The surface this nanobody covers is mostly helical, with an adjoining loop and strand, and it mixes charged side chains with exposed leucines and isoleucines. It belongs to a bacterial DUF7768 domain-containing protein.

The target sequence, which may be a single domain of that protein, is: MKRIFVCSPFAGDIARNVKVAEALCRRVMRNGHAPFAPHLLYPTFTDDSVPEQRETGIACGLAYMECCDEVWAFTGNGISSGMRLELDRAGQLGKPILEIAEV

The starting nanobody (VHH) is: EVQLVESGGGLVQPGGSLTLSCAASGSVSSIYSVAWYRQAPGKKRELVAEIFSSGVTLYMDSVKGRFTISRDNAKNSVYLQMNSLRAEDTAVYYCAAFRFTSHFEETEHWGQGTLVTVSS

Folding the sequences together gives this model.
Amino acid sequence: MKRIFVCSPFAGDIARNVKVAEALCRRVMRNGHAPFAPHLLYPTFTDDSVPEQRETGIACGLAYMECCDEVWAFTGNGISSGMRLELDRAGQLGKPILEIAEV
Amino acid sequence: EVQLVESGGGLVQPGGSLTLSCAASGSVSSIYSVAWYRQAPGKKRELVAEIFSSGVTLYMDSVKGRFTISRDNAKNSVYLQMNSLRAEDTAVYYCAAFRFTSHFEETEHWGQGTLVTVSS
Repeated sequence: MKRIFVCSPFAGDIARNVKVAEALCRRVMRNGHAPFAPHLLYPTFTDDSVPEQRETGIACGLAYMECCDEVWAFTGNGISSGMRLELDRAGQLGKPILEIAEV
Repeated sequence: EVQLVESGGGLVQPGGSLTLSCAASGSVSSIYSVAWYRQAPGKKRELVAEIFSSGVTLYMDSVKGRFTISRDNAKNSVYLQMNSLRAEDTAVYYCAAFRFTSHFEETEHWGQGTLVTVSS
């Protein structure tokens, strides 16, 4: 079972973006892998509108990317600023990136 | 402060090729990624390709296999090689550079755009 970092938008239309992230996580599980979606986790106990808390949440997600085998990125709605951070870190860590246009 | 200058646009026949250039100047050492966007008349602007400082490249489906994004760090320039051009590729192409602050806040910088026309 591979560990998959789920990379998709969060900010903006949060309700829609959460639904997309959940669909990606279900897709990862159906492929026999374990999804990790920090943008579904950290906002439940951090306030993303407070810069220090947003920074900490991002840093926590990037720390766990080190333990992931691959990054699966939903690019069908464009690439958000949070996704850019994650995609660059994935490149730095040598993690394979799978682009997904549709969920 | 970052300044971006695009060049290389023009008129080309279907099936032809063009190379777009994006030269960056100013505070370029903190640029995290550079992307090409395009906007056709009456349509919203769409991401075409992006290259990250790590070397990761991403392409939207409509251009995969035809376009190649690359970077020359010595010249602070990013290139978009466009092959097998189609009429649907006609648009104003924009270079965008992205930087992050110490709090992971993104700042974006845009060029003025270069027109690509694919027509017989």

All structures and changes in binding here come from computation, not experiment. Numbering runs sequentially along each chain and follows no antibody scheme. Each step makes a mutation in the baseline, meaning the best binder so far, and is compared with it.

The first step is p.Phe52Tyr in CDR2, where the binder's phenylalanine lies against target Arg84, Leu87 and Asp88. Predicted affinity is much lower, and the variant cannot be placed reliably on the target. Tyrosine adds only a hydroxyl, so the ring probably sits in a snug spot with no room or hydrogen-bond partner for that group. Phe52 stays.

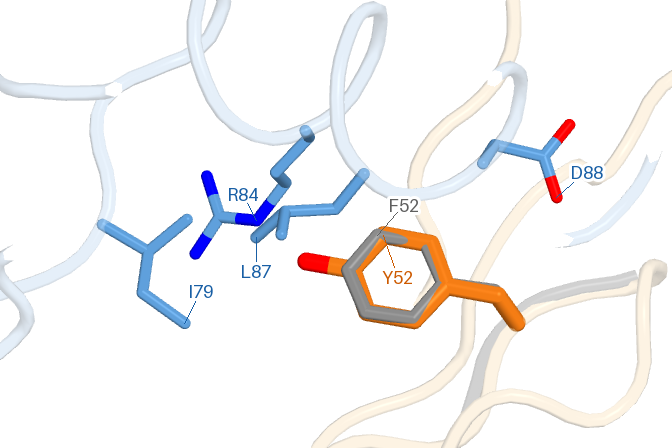
The site of p.Phe52Tyr, with the old side chain in gray, the new one in orange, and target Ile79, Arg84, Leu87 and Asp88 in blue. Only one of the repeated predictions is pictured each time, with dashes for its possible hydrogen bonds; the text follows the consensus of the predictions, so the two can differ.

Next, p.Tyr59Asn replaces a CDR2 tyrosine that only grazes target Glu99. Predicted affinity is essentially unchanged. Asparagine makes the same marginal contact, which suggests that the aromatic ring contributes little to the interface. The baseline keeps Tyr59.

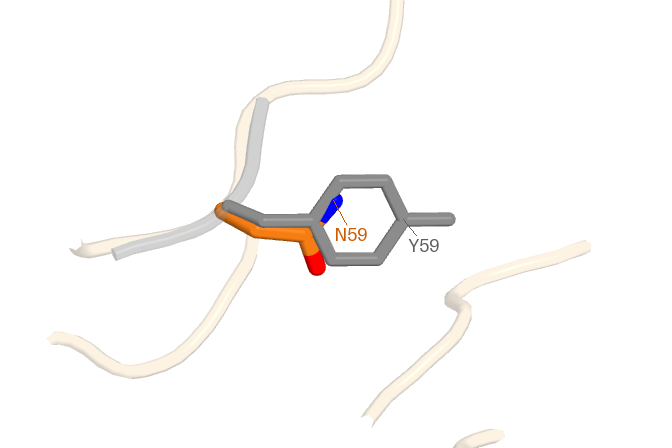
The site of p.Tyr59Asn, with no target residue near enough to be drawn.

With p.Val56His, the residue replaced is a CDR2 valine resting on Ile97 in the target's strand. This is predicted to weaken binding greatly, and no dependable binding geometry emerges. A larger, more polar imidazole is probably a poor substitute for a compact hydrocarbon facing an isoleucine, and the valine is retained.

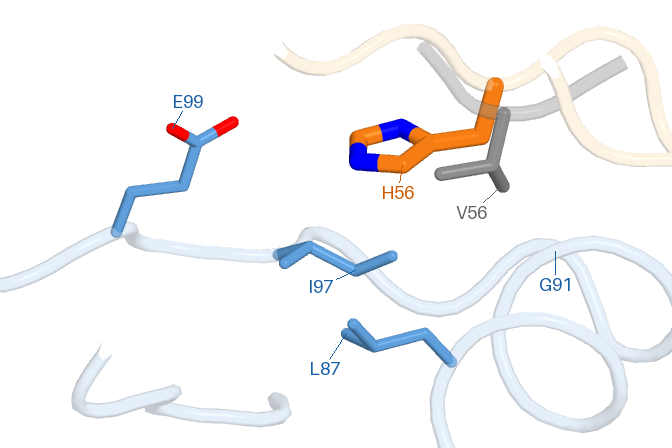
A view of p.Val56His with target Leu87, Gly91, Ile97 and Glu99.

In CDR1, p.Ser33Glu changes a serine that just brushes target Arg84. Predicted affinity decreases sharply, so Ser33 remains. The variant's placement is uncertain, but Arg84 already pairs with the binder's Glu50 and Glu106, and another carboxylate may crowd that arrangement or be repelled by it.

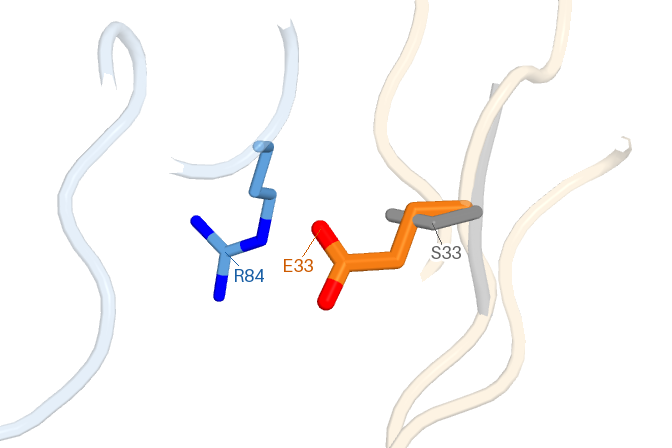
The p.Ser33Glu variant laid onto the baseline's pose, beside target Arg84.

Back in CDR2, p.Leu58Ile alters a leucine that contacts target Ile79 and Glu99. Predicted affinity is much higher, and this variant becomes the baseline. Isoleucine keeps both partners and also reaches target Thr75 and Leu87, although binder Tyr32 loses its contact with target Arg84. The two side chains are isomers, so the likely explanation is shape: branching closer to the backbone seems to fit this partly hydrophobic patch better.

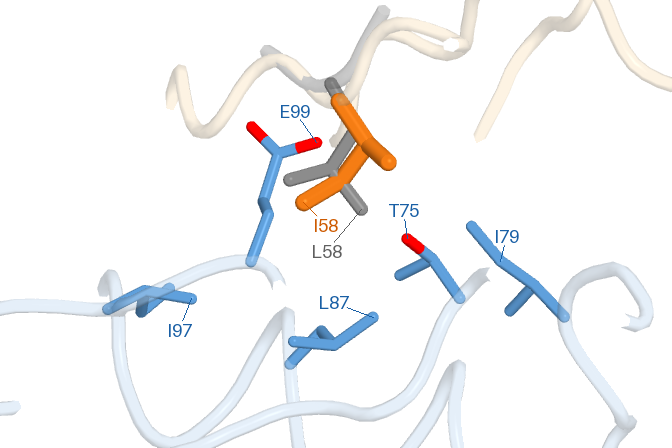
The p.Leu58Ile mutation among target Thr75, Ile79, Leu87, Ile97 and Glu99.

On that background, p.Phe98Pro replaces a CDR3 ring that leans on target Arg84. The result is a large decrease in predicted affinity, with no trustworthy model of the complex. Proline removes the aromatic surface beside the arginine and restricts the backbone near the base of the loop, and either effect could be responsible. The mutation is dropped.

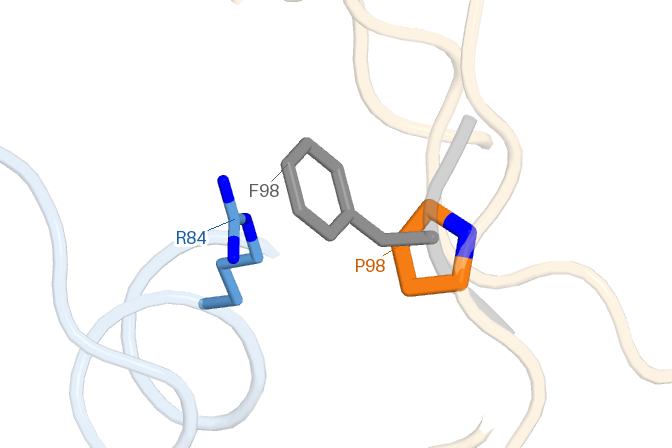
A close-up of p.Phe98Pro next to target Arg84.

Further along CDR3, p.His103Ile changes a histidine that lies against target Glu55 and hydrogen-bonds to it. Binding is predicted to weaken substantially, and His103 is kept. The new contacts cannot be assigned with confidence, but isoleucine has no side-chain donor and would presumably leave the carboxylate facing plain hydrocarbon.

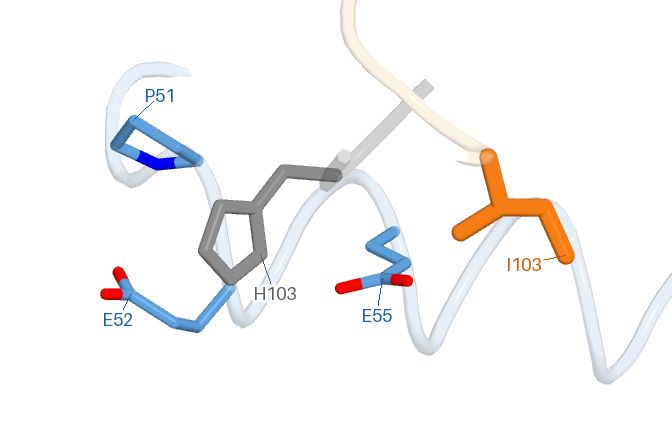
The p.His103Ile variant superimposed on the baseline's pose, with target Pro51, Glu52 and Glu55.

The neighboring position is changed by p.Phe104Glu. The binder's phenylalanine nestles among target Glu55, Ile58 and Leu85, while its backbone hydrogen-bonds to target Arg54. Predicted affinity is far lower, and the baseline stands. Of those partners the glutamate keeps only Glu55, which puts two negative charges close together. Elsewhere, binder Tyr32 trades target Leu85 and Asp88 for Arg84, and binder Ile58 loses target Thr75. Repulsion and lost hydrophobic contact probably both contribute.

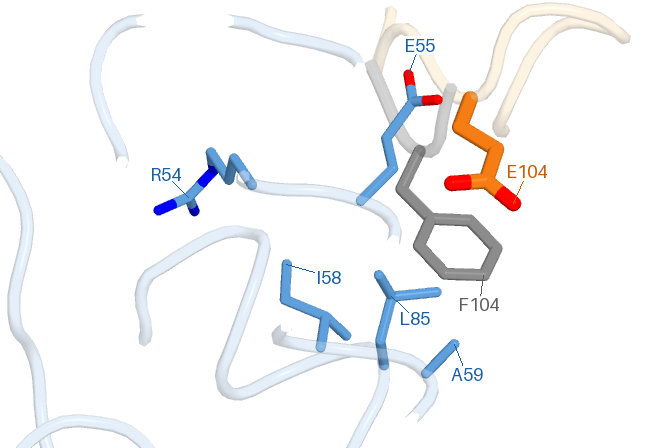
The site of p.Phe104Glu, with target Arg54, Glu55, Ile58, Ala59 and Leu85.

The following step, p.Phe104Asp, replaces the same ring between target Glu55, Ile58 and Leu85. Predicted affinity decreases steeply, and this time no clear bound arrangement is found. Aspartate likely shares glutamate's charge problem while filling even less of the space, and it is not carried forward.

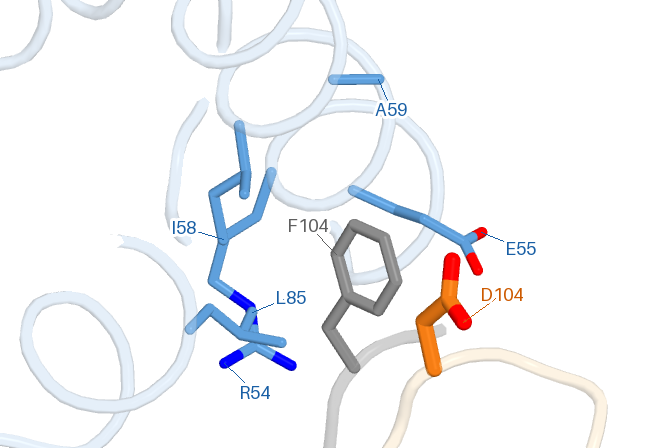
The site of p.Phe104Asp, with target Arg54, Glu55, Ile58, Ala59 and Leu85.

Also in CDR3, p.Phe100Tyr modifies a ring that touches target Ser81, Arg84 and Leu85 in the current baseline. Predicted affinity stays about level, and Phe100 is retained. Tyrosine holds on to Leu85 alone, and binder Ser54 loses hydrogen bonds to target Asp88. The contacts do not explain why these losses cost so little.

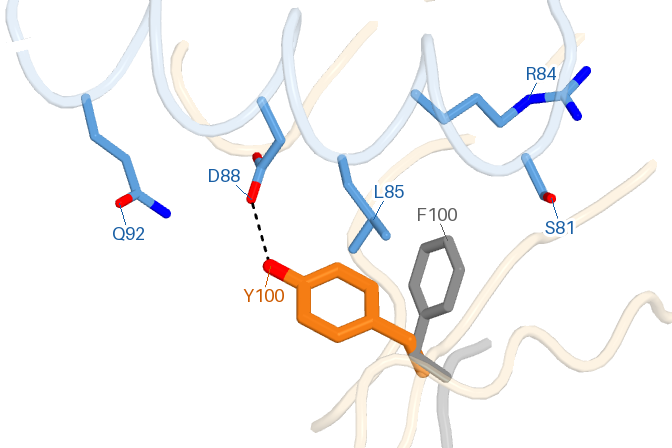
A view of p.Phe100Tyr with target Ser81, Arg84, Leu85, Asp88 and Gln92.

Then comes p.Glu106Trp, at a CDR3 glutamate that touches target Ser81 and forms a salt bridge with target Arg84. The mutation is predicted to weaken binding severely and is set aside. No reliable complex is available to inspect, but tryptophan cannot replace the ion pair, and its bulk may be hard to accommodate beside the arginine.

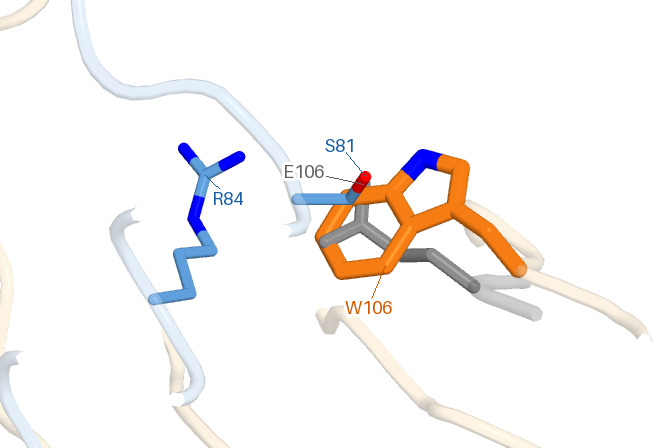
The p.Glu106Trp mutation beside target Ser81 and Arg84.

Returning to CDR1, p.Ser33Asp replaces the serine at the fringe of target Arg84. Predicted affinity is much lower, the binding mode is unresolved, and serine stays. Since both acids fare badly, glutamate's length is unlikely to be the whole problem. Negative charge may be unwelcome here, with target Asp88 also nearby.

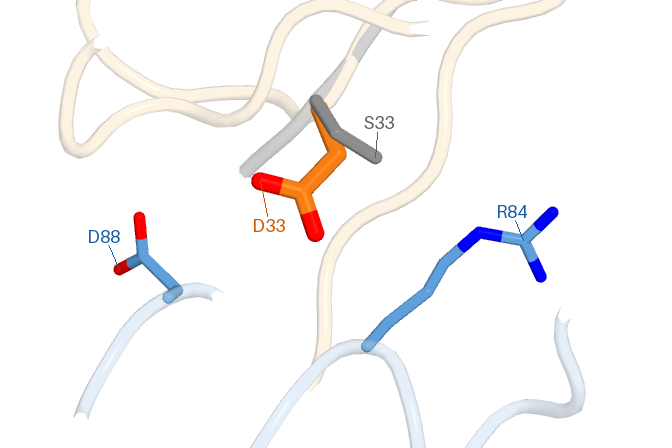
The p.Ser33Asp variant laid onto the baseline's pose, with target Arg84 and Asp88.

In p.Phe104Trp, an indole takes the place of the phenyl ring that contacts target Glu55, Ile58 and Leu85. Predicted affinity decreases, though less than with the acids, and the baseline is unchanged. Tryptophan preserves the backbone hydrogen bond to target Arg54, still touches Glu55 and Ile58, and extends to Ala59 and Leu62. However, it gives up Leu85, and binder His103 loses its hydrogen bond to Glu55. The bigger ring seems to fit only by disturbing its surroundings.

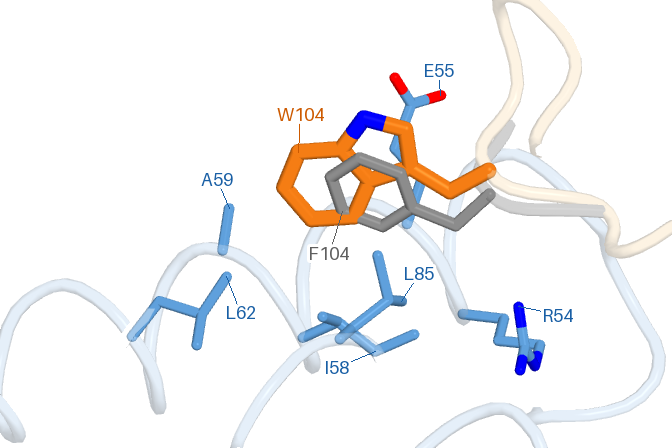
A close-up of p.Phe104Trp with target Arg54, Glu55, Ile58, Ala59, Leu62 and Leu85.

Next door, p.His103Trp replaces the histidine that hydrogen-bonds to target Glu55. There is a large decrease in predicted affinity, and the variant has no well-defined position on the target, so His103 remains. Taken with the isoleucine result, this suggests that the site needs a compact polar side chain. Tryptophan has an NH donor, but on a much larger ring that may not align it with the carboxylate.

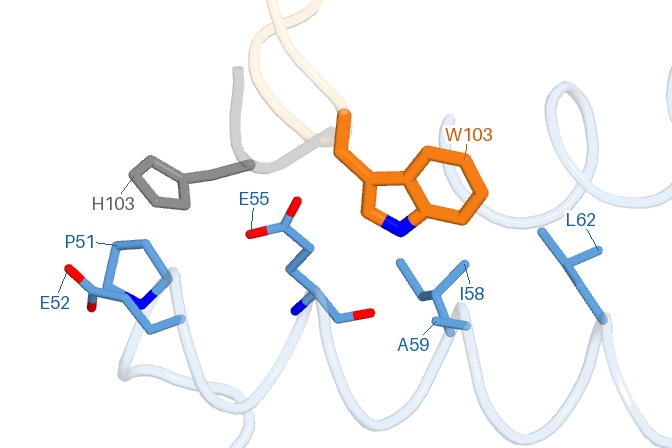
The p.His103Trp variant superimposed on the baseline's pose, with target Pro51, Glu52, Glu55, Ile58, Ala59 and Leu62.

In CDR2, p.Thr57Ile changes a threonine that has only glancing contact with target Glu99. Predicted affinity increases, and Ile57 joins Ile58 in the baseline. The new side chain still hardly meets Glu99, but binder Phe52 now reaches target Ile79. The benefit may therefore be indirect, through a small adjustment in how CDR2 sits.

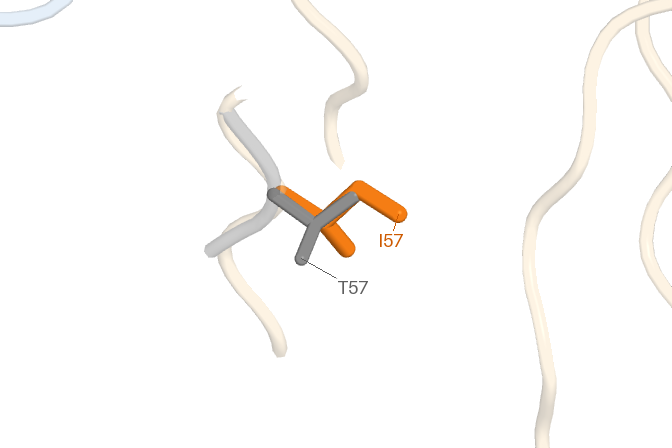
The site of p.Thr57Ile, with no target residue close enough to show.

The mutation p.Arg99Thr replaces a CDR3 arginine that makes no consistent contact with the target. It is predicted to strengthen binding and is added to the baseline. Threonine has no lasting target contact either, so the contacts offer no explanation. One possibility is that a smaller, beta-branched residue helps to position the binder's flanking Phe98 and Phe100.

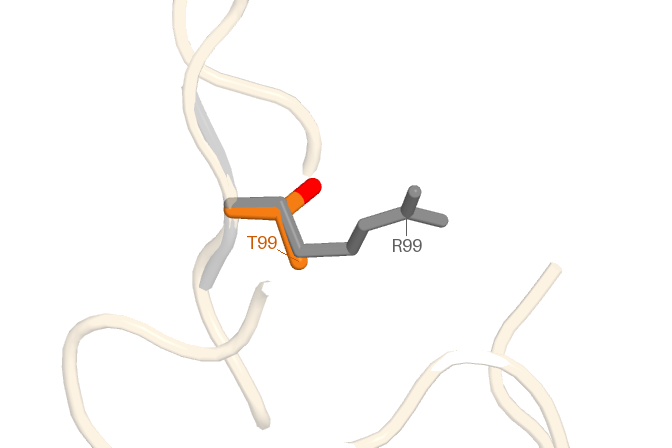
A view of p.Arg99Thr, with no target residue within drawing range.

One position earlier, p.Phe98Glu puts a carboxylate in place of the ring that rests against target Arg84. Predicted affinity is far lower, and the baseline keeps Phe98. The complex is too uncertain to show whether the glutamate reaches the arginine. Because proline also fares badly here, loss of the aromatic surface is the simplest shared explanation, and an extra acid may offer little to an arginine already paired with binder Glu50 and Glu106.

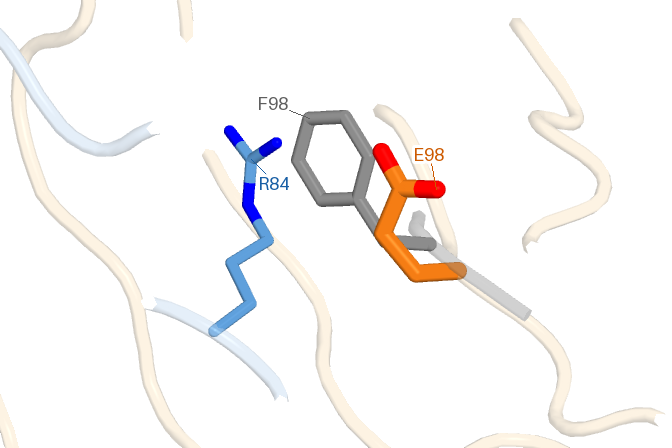
The site of p.Phe98Glu, alongside target Arg84.

With p.Phe104Tyr, a hydroxyl is added to a ring that in this baseline touches target Glu55, Ile58, Ala59, Leu62 and Leu85. Predicted affinity is about the same, and Phe104 stays. Tyrosine reproduces all of those contacts and the backbone hydrogen bond to target Arg54, so this site apparently has room for the hydroxyl, unlike the one around binder Phe52.

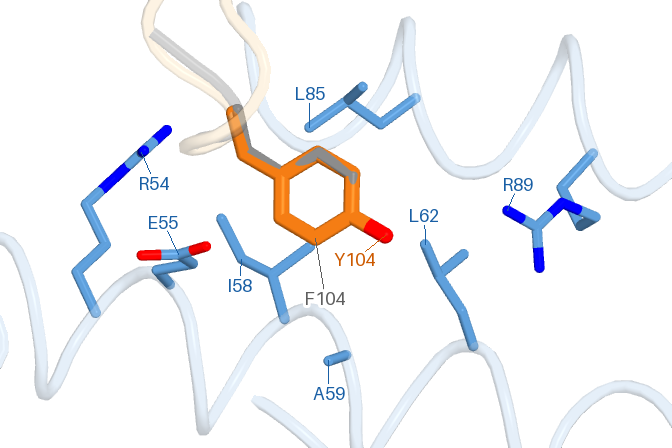
A close-up of p.Phe104Tyr with target Arg54, Glu55, Ile58, Ala59, Leu62, Leu85 and Arg89.

The best design in the series combines p.Leu58Ile, p.Thr57Ile and p.Arg99Thr. Its predicted affinity is much higher than that of the starting nanobody, and its interface is modelled with confidence.

Its sequence is: EVQLVESGGGLVQPGGSLTLSCAASGSVSSIYSVAWYRQAPGKKRELVAEIFSSGVIIYMDSVKGRFTISRDNAKNSVYLQMNSLRAEDTAVYYCAAFTFTSHFEETEHWGQGTLVTVSS

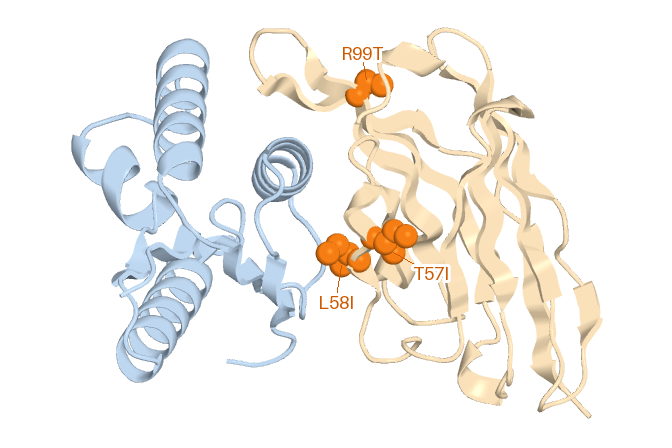
The whole final complex, with the target in pale blue, the binder in pale orange, and the side chains that differ from the start as orange spheres.

For this target, the predictions favor a binder that surrounds target Arg84 with both acids and aromatic rings. Binder Glu50 and Glu106 supply the salt bridges, Tyr37 adds a hydrogen bond, and Phe52, Phe98 and Phe100 lie against the arginine. Binder position 52 prefers phenylalanine to tyrosine, whereas position 100 accepts either. Nearby, binder Ser53 and Ser54 hydrogen-bond to target Asp88, although their importance, like that of Tyr37 and Glu50, is untested by mutation.

On one side of that center, the predictions favor phenylalanine or tyrosine at binder position 104, against target Ile58, Ala59, Leu62 and Leu85, with histidine at binder position 103 to meet target Glu55. On the other side, they favor compact, beta-branched hydrocarbons: binder Val56 on target Ile97, and binder Ile58 against target Thr75, Ile79 and Glu99. Binder Ile57 and Thr99 are also preferred, despite making little or no direct contact.

The changes to avoid, according to the predictions, are acids at binder positions 33, 98 and 104, tryptophan at 103, 104 and 106, histidine at 56, proline at 98 and isoleucine at 103. Overall, they favor keeping the existing polar pairs and aromatic rings while refining the shape of the side chains around them.